# Changes to a minibinder against a Lentisphaerota anti-sigma factor antagonist

The target was the anti-sigma factor antagonist from Lentisphaerota bacterium.

Target sequence: MEIITEKVGTVLKMSIKGRLVVSTTEEFKNALADAVVENQQIVLDLTEMSYIDSSGLGAMVFAQQKLSEKGGELRLAGLQPKPRIVFDITKVYRIFEIFDSVDMAIESFNSNA

Starting minibinder: SSKRYKIEDLDEKDLETILRIAKGLIEQMKKEGFDPELVEFFEEIYEKLLEELIKIRRERRRNQ

In silico complex, binder last:
Amino acid sequence: MEIITEKVGTVLKMSIKGRLVVSTTEEFKNALADAVVENQQIVLDLTEMSYIDSSGLGAMVFAQQKLSEKGGELRLAGLQPKPRIVFDITKVYRIFEIFDSVDMAIESFNSNA
Amino acid sequence: SSKRYKIEDLDEKDLETILRIAKGLIEQMKKEGFDPELVEFFEEIYEKLLEELIKIRRERRRNQ
């Protein structure tokens, strides 16, 4: 699993490549925790994330809660079909705004301000 | 984009898998001390998933 971060204006883009499973989720949780400390606007680029379990979902929900406490937000982009089923059925899209593309997610912070 | 997967679209195995994911998420949120209203929202989703699984299993038993 690979994590790449890039600042795009006021938005931190965090790209996830591979599988979010128990063995890799701790690295993801630590990266999100660090990002939340320094950023209020975060986009998770999930275009190359092929799988997610409850630990990965929990990390995302935790980060959103922490961001909300400081007036920020985590937005998601590029869900692949298999992870999308999980998000649709569990209704976690009620917690996150989810976009088809990373560019749309980044631009959403400009139009919502 | 405009169409989402629904609970009624899942077979028994998919429901079992997603139930385990939902339960794991809820347990982790409780352990971490998440907002009770948020936890309750996901518990309601879990109960709906469980109801659908029970319904499918009941219908399968009637057809045996």

All structures and all shifts in binding were predicted by computation, and none was confirmed by measurement.

## R4A and L25I

In the starting design, the first incumbent, loop residue R4 lay against target D88 and Y93 and formed a salt bridge with D88. L25, in the binder's first helix, touched target L57. The R4A/L25I form was predicted to perform far worse than the incumbent. It could not be placed reliably on the target. Losing the arginine, introducing a β-branched residue into the helix, or both could have been responsible.

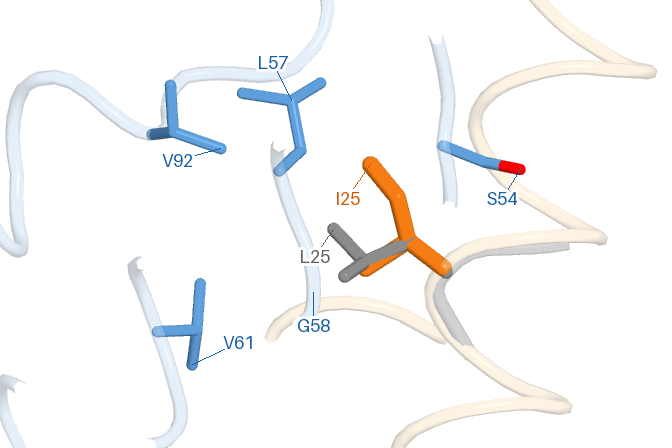
L25I near target S54, L57, G58, V61 and V92, with the old side chain gray, the new one orange and target residues blue. Throughout, dashed lines are the polar contacts of just the one model drawn; the text follows the consensus of the predictions, so the two can differ.

## K6L

Binder loop residue K6 only grazed target I89. Changed to leucine, it was expected to make the binder hold the target less strongly. No dependable binding arrangement emerged, and so faint an original contact did not explain the loss.

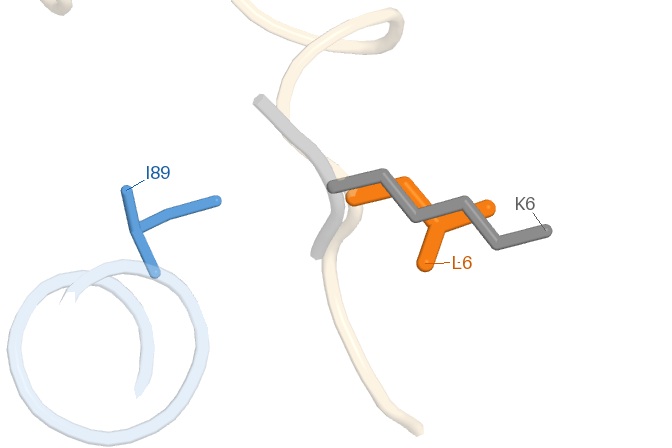
K6L beside target I89.

## R4W

This design put tryptophan in place of the arginine that met target D88 and Y93. The predicted outcome of R4W was a loss of affinity. The binder's position was again uncertain. An indole offers a broad surface but no positive charge, and it probably suited the acidic D88 less well.

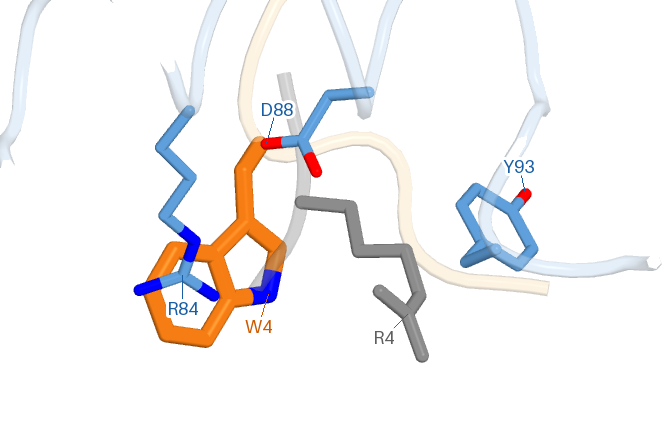
R4W with target R84, D88 and Y93.

## I45V

I45, in the binder's second helix, rested on target T90 and K91. The I45V variant was predicted to bind more avidly, and it became the incumbent. Valine kept the same partners with one carbon fewer. The contacts did not explain the gain, though a shorter side chain may have let the helix sit more comfortably.

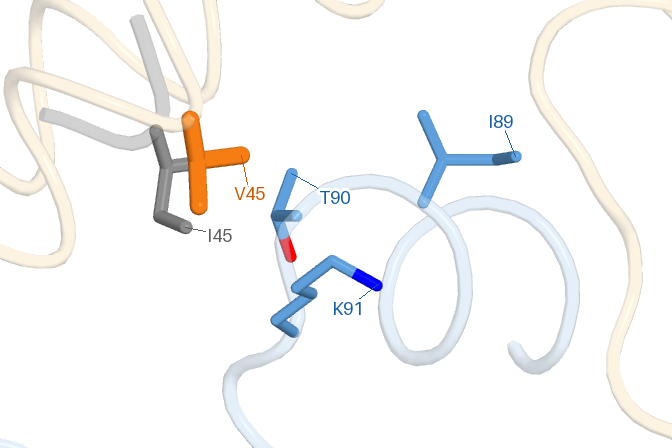
I45V with target I89, T90 and K91.

## R4N

In the new incumbent, R4 still lay against target D88 and Y93, although the salt bridge was no longer seen. The computed effect of R4N on binding was strongly negative. Asparagine scarcely reached D88 and lost Y93, suggesting that a short, neutral amide could not span this site.

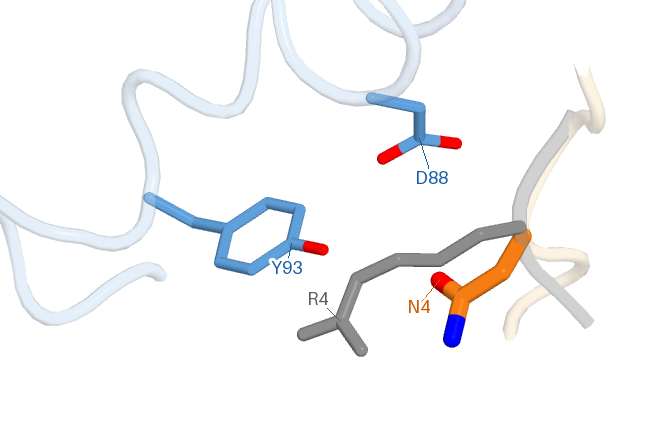
R4N with target D88 and Y93.

## Q28F

Q28, in the binder's first helix, made only glancing contact with target G58. With Q28F applied, predicted binding was enhanced, and the change was carried forward. The ring settled against target G58 and F62, while binder L38 gained contact with target R94. Glycine leaves an open patch on a helix, and phenylalanine probably covered it while meeting the neighboring aromatic ring.

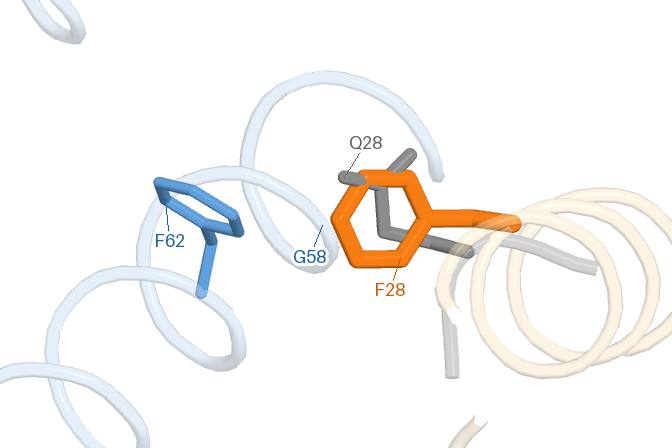
Q28F with target G58 and F62.

## K6E

This change reversed the charge of binder K6, which still only brushed target I89. The K6E form was predicted to perform on a par with the incumbent and was not retained. Glutamate lightly touched target I89 and K91, while binder L38 lost target R94 and binder F42 lost target K91. A positive charge at position 6 appeared dispensable.

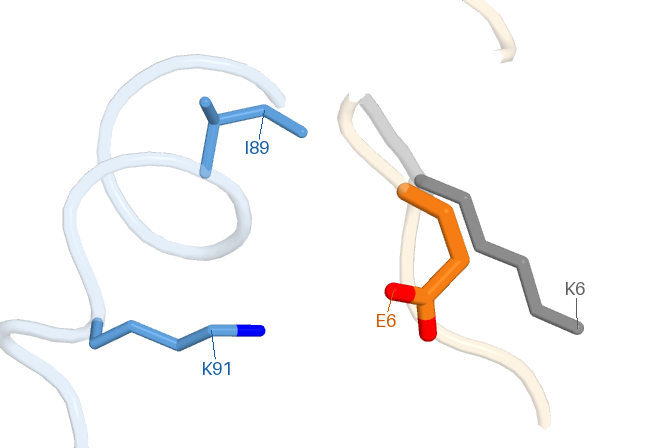
K6E with target I89 and K91.

## R4H

Histidine was next to replace the arginine lying on target D88 and Y93. So changed, the binder was expected to bind less strongly. H4 kept both partners and formed a hydrogen bond with D88. That bond apparently did not make up for arginine's reach and dependable positive charge.

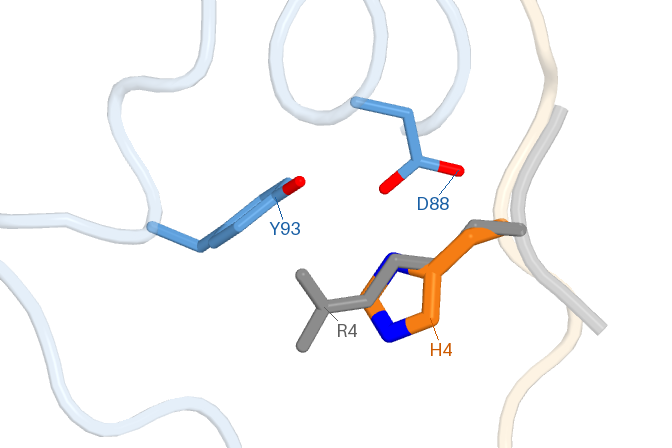
R4H with target D88 and Y93.

## I21H and F42E

I21, in the binder's first helix, lay against target D53, S54 and V86. F42, in the second, contacted target K91, V92 and I95. For I21H with F42E, the predicted outcome was a large loss of affinity. No trustworthy complex was obtained. Both changes put polar groups against partly hydrophobic surfaces, a plausible cost that could not be divided between them.

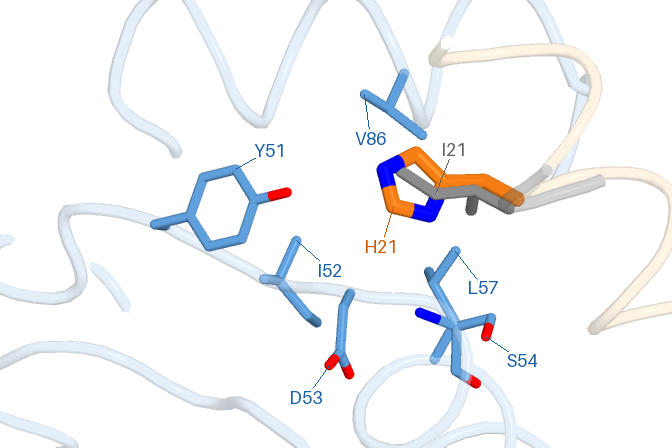
I21H with target Y51, I52, D53, S54, L57 and V86.

## I7V and L10V

Both binder loop residues faced target I89, I7 loosely and L10 closely. The I7V/L10V variant was predicted to bind more avidly than the incumbent and replaced it. Each valine kept much the same contact as its predecessor, while binder L38 lost target R94 and binder F42 lost target K91. The contacts left the gain unexplained, and neither change could be credited alone.

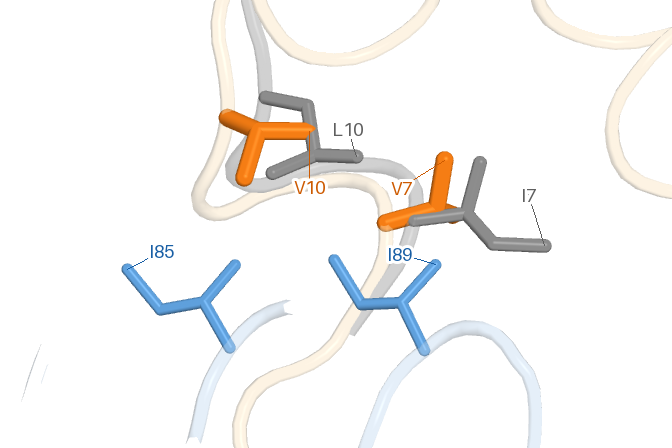
L10V and I7V with target I85 and I89.

## E32K

E32, in the binder's first helix, lay at the edge of target F62. The computed effect of E32K on binding was neutral, so the incumbent stood. Lysine leaned more fully on F62, and binder F42 regained target K91. These added contacts brought no evident benefit.

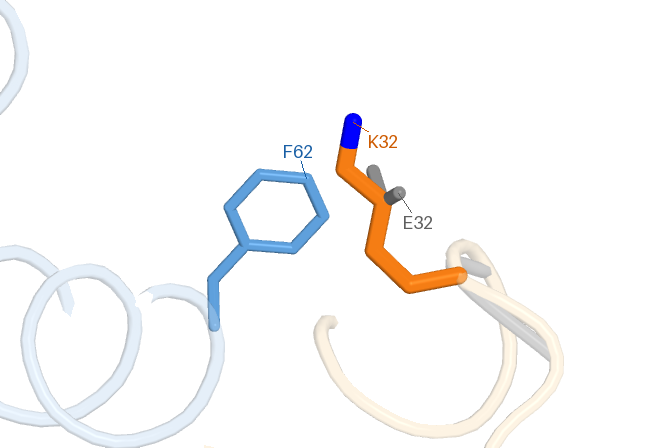
E32K beside target F62.

## R4H and I18V

R4 lay against target D88 and Y93, and I18, in the binder's first helix, against target I89. With R4H and I18V applied, predicted binding was reduced. Histidine retained only D88, valine stayed on I89, and binder D14 gained a salt bridge with target K82. R4H alone had been unfavorable in an earlier incumbent and may have accounted for this loss, leaving the effect of I18V unknown.

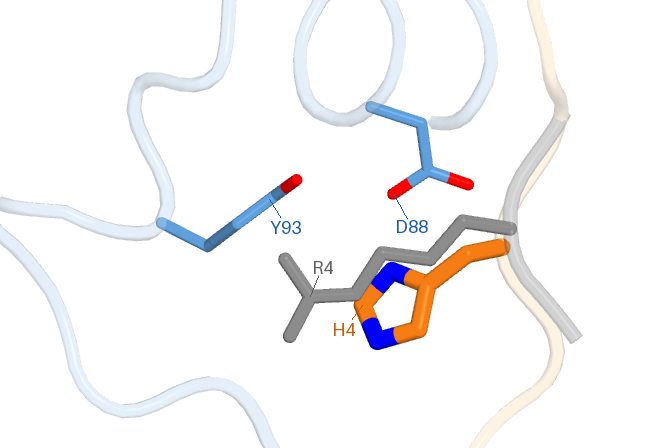
R4H, paired here with I18V, near target D88 and Y93.

## I21L and F42L

Binder I21 contacted target D53, S54 and V86, and binder F42 contacted target V92 and I95. The I21L/F42L form was predicted to perform far worse than the incumbent. L21 kept its partners and added target L57, whereas L42 merely skimmed target T90, K91 and I95. Loss of the ring's packing was a plausible cause, but the altered shape at position 21 could also have contributed.

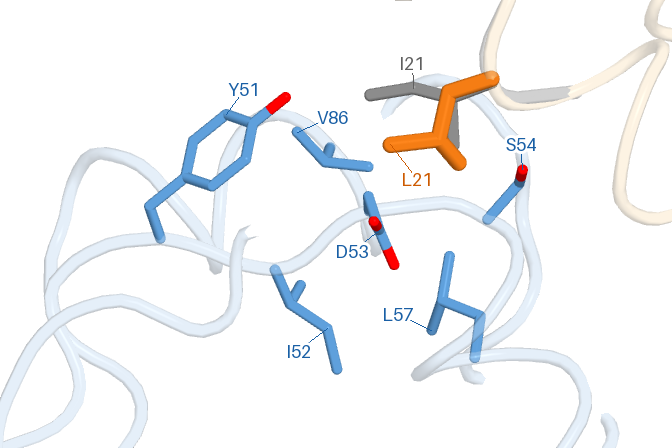
I21L with target Y51, I52, D53, S54, L57 and V86.

## F34M

F34, in the loop between the binder's helices, rested on target V61 and Q65. With methionine there, the binder was expected to bind about as strongly, and the incumbent was kept. M34 preserved both contacts, suggesting that a long, flexible nonpolar chain could stand in for the ring.

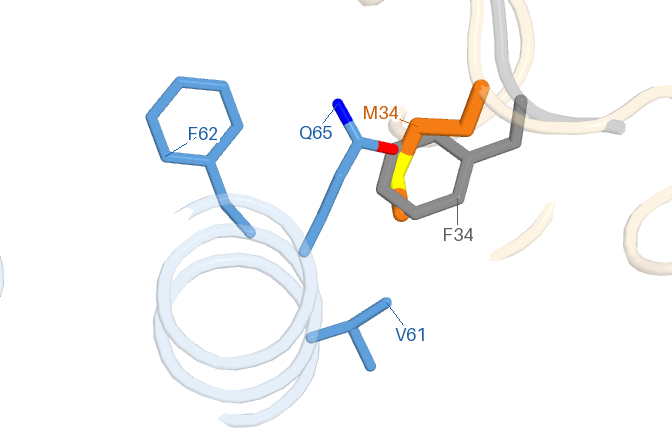
F34M with target V61, F62 and Q65.

## I21Q and F28D

Binder I21 sat on target D53, S54 and V86, while binder F28 covered target G58 and F62. The predicted outcome of I21Q with F28D was a large loss of affinity. Glutamine hydrogen-bonded to the backbone of target I52 and kept D53 and V86. Aspartate left G58 and F62 and hardly reached S54, while binder F34 picked up F62. The new hydrogen bond probably could not repay the lost nonpolar packing, although the changes were not tested separately.

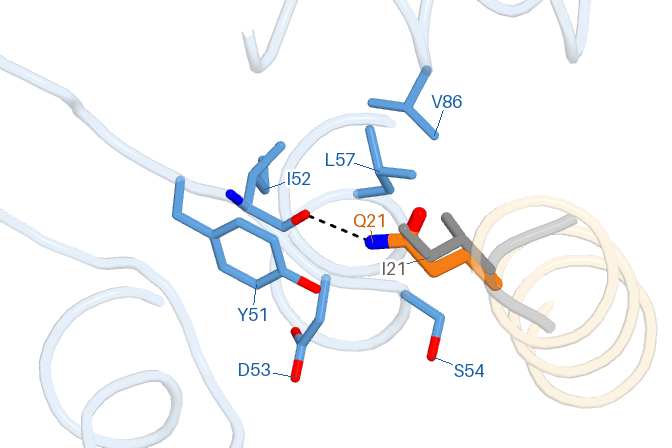
I21Q with target Y51, I52, D53, S54, L57 and V86.

## R61G

R61, near the end of the binder's second helix, had no persistent contact with the target. The R61G variant was predicted to bind about as well as the incumbent and was not adopted. Glycine made no lasting contact either, and its tendency to loosen a helix presumably mattered little so near the terminus.

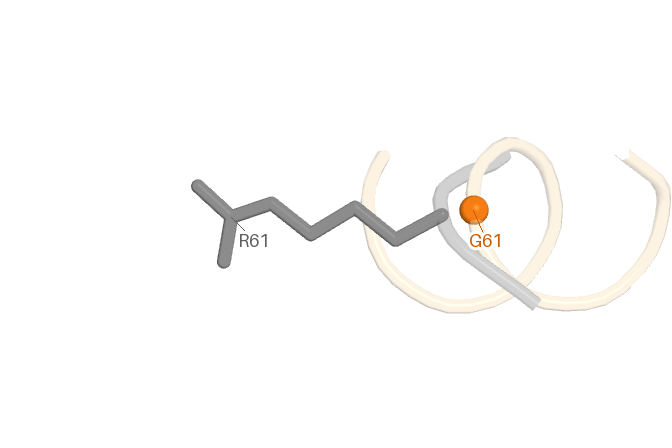
R61G, with no target residue close enough to be drawn.

## Y5L and F34L

Binder loop residue Y5 lay along target R84, I85 and D88, with a backbone hydrogen bond to D88. Binder F34 touched target V61 and Q65. The computed effect of Y5L with F34L was negative. L5 kept the hydrogen bond but lost R84, L34 lost V61, and binder L38 gained target I95. Each leucine covered less of the target than the ring it replaced, so either might have caused the decline.

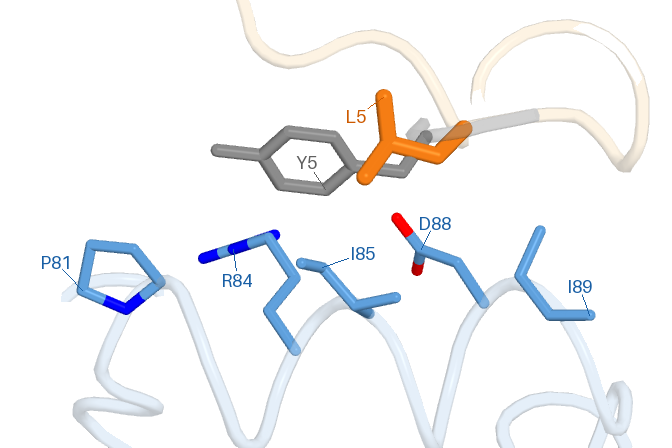
Y5L with target P81, R84, I85, D88 and I89.

## I21V

This design shortened the binder isoleucine that met target D53, S54 and V86. With I21V applied, predicted binding was maintained, and the incumbent stayed. Valine held D53 and S54 but no longer reached V86. That contact thus seemed expendable, at least with a nonpolar, β-branched residue in place.

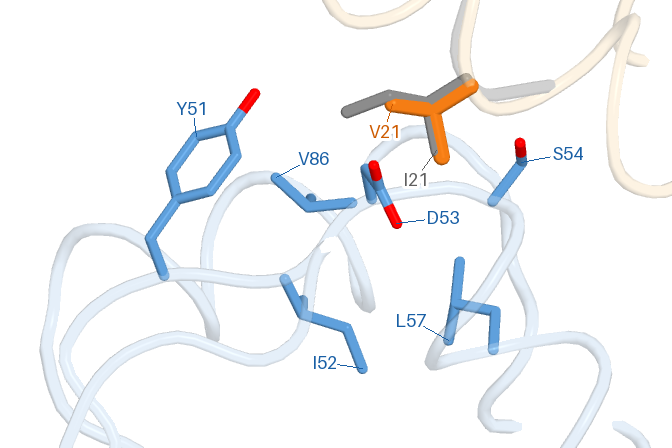
I21V with target Y51, I52, D53, S54, L57 and V86.

## The final design

The best design overall carried I7V, L10V, Q28F and I45V. It was predicted to bind far better than the starting design, and its interface was modelled with confidence.

Final sequence: SSKRYKVEDVDEKDLETILRIAKGLIEFMKKEGFDPELVEFFEEVYEKLLEELIKIRRERRRNQ

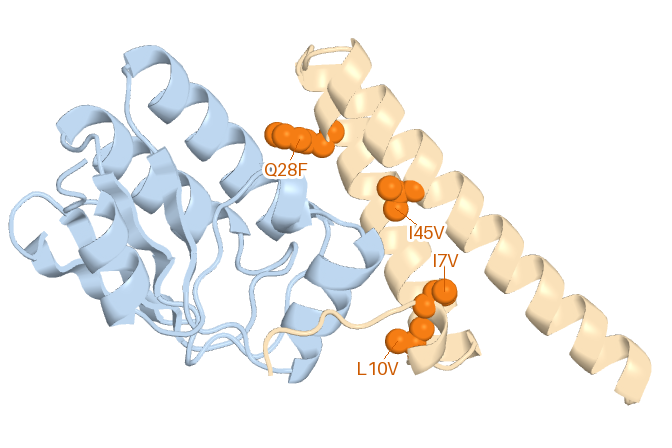
The final complex, with the target pale blue, the binder pale orange and the side chains that differ from the start as orange spheres.

## What the target wants from a binder

The predictions favored a largely nonpolar binding face, with arginine at binder position 4 against target D88 and Y93. Tryptophan, asparagine and histidine were all poorer there, even when histidine formed a hydrogen bond. Beside it, Y5 supplied packing along target R84, I85 and D88 and a backbone hydrogen bond.

At binder position 28, the predictions preferred phenylalanine over target G58 and F62. Position 34 accepted phenylalanine or methionine against target V61 and Q65, and position 21 accepted isoleucine or valine against target D53 and S54. Compact valines were favored at position 45, on target T90 and K91, and jointly at positions 7 and 10, near target I89. The remaining modelled interface came from binder I18 and L49 on target I89, L25 on L57, F41 on K91 and R94, and F42 on V92 and I95.

The predictions argued against replacing R4 or putting leucine at position 6. On the evidence of paired changes only, they also discouraged polar residues at binder positions 21, 28 and 42, and leucine in place of the rings at 5, 34 and 42. Reversing the charge at position 6 or 32, or removing it at 61, offered no predicted gain.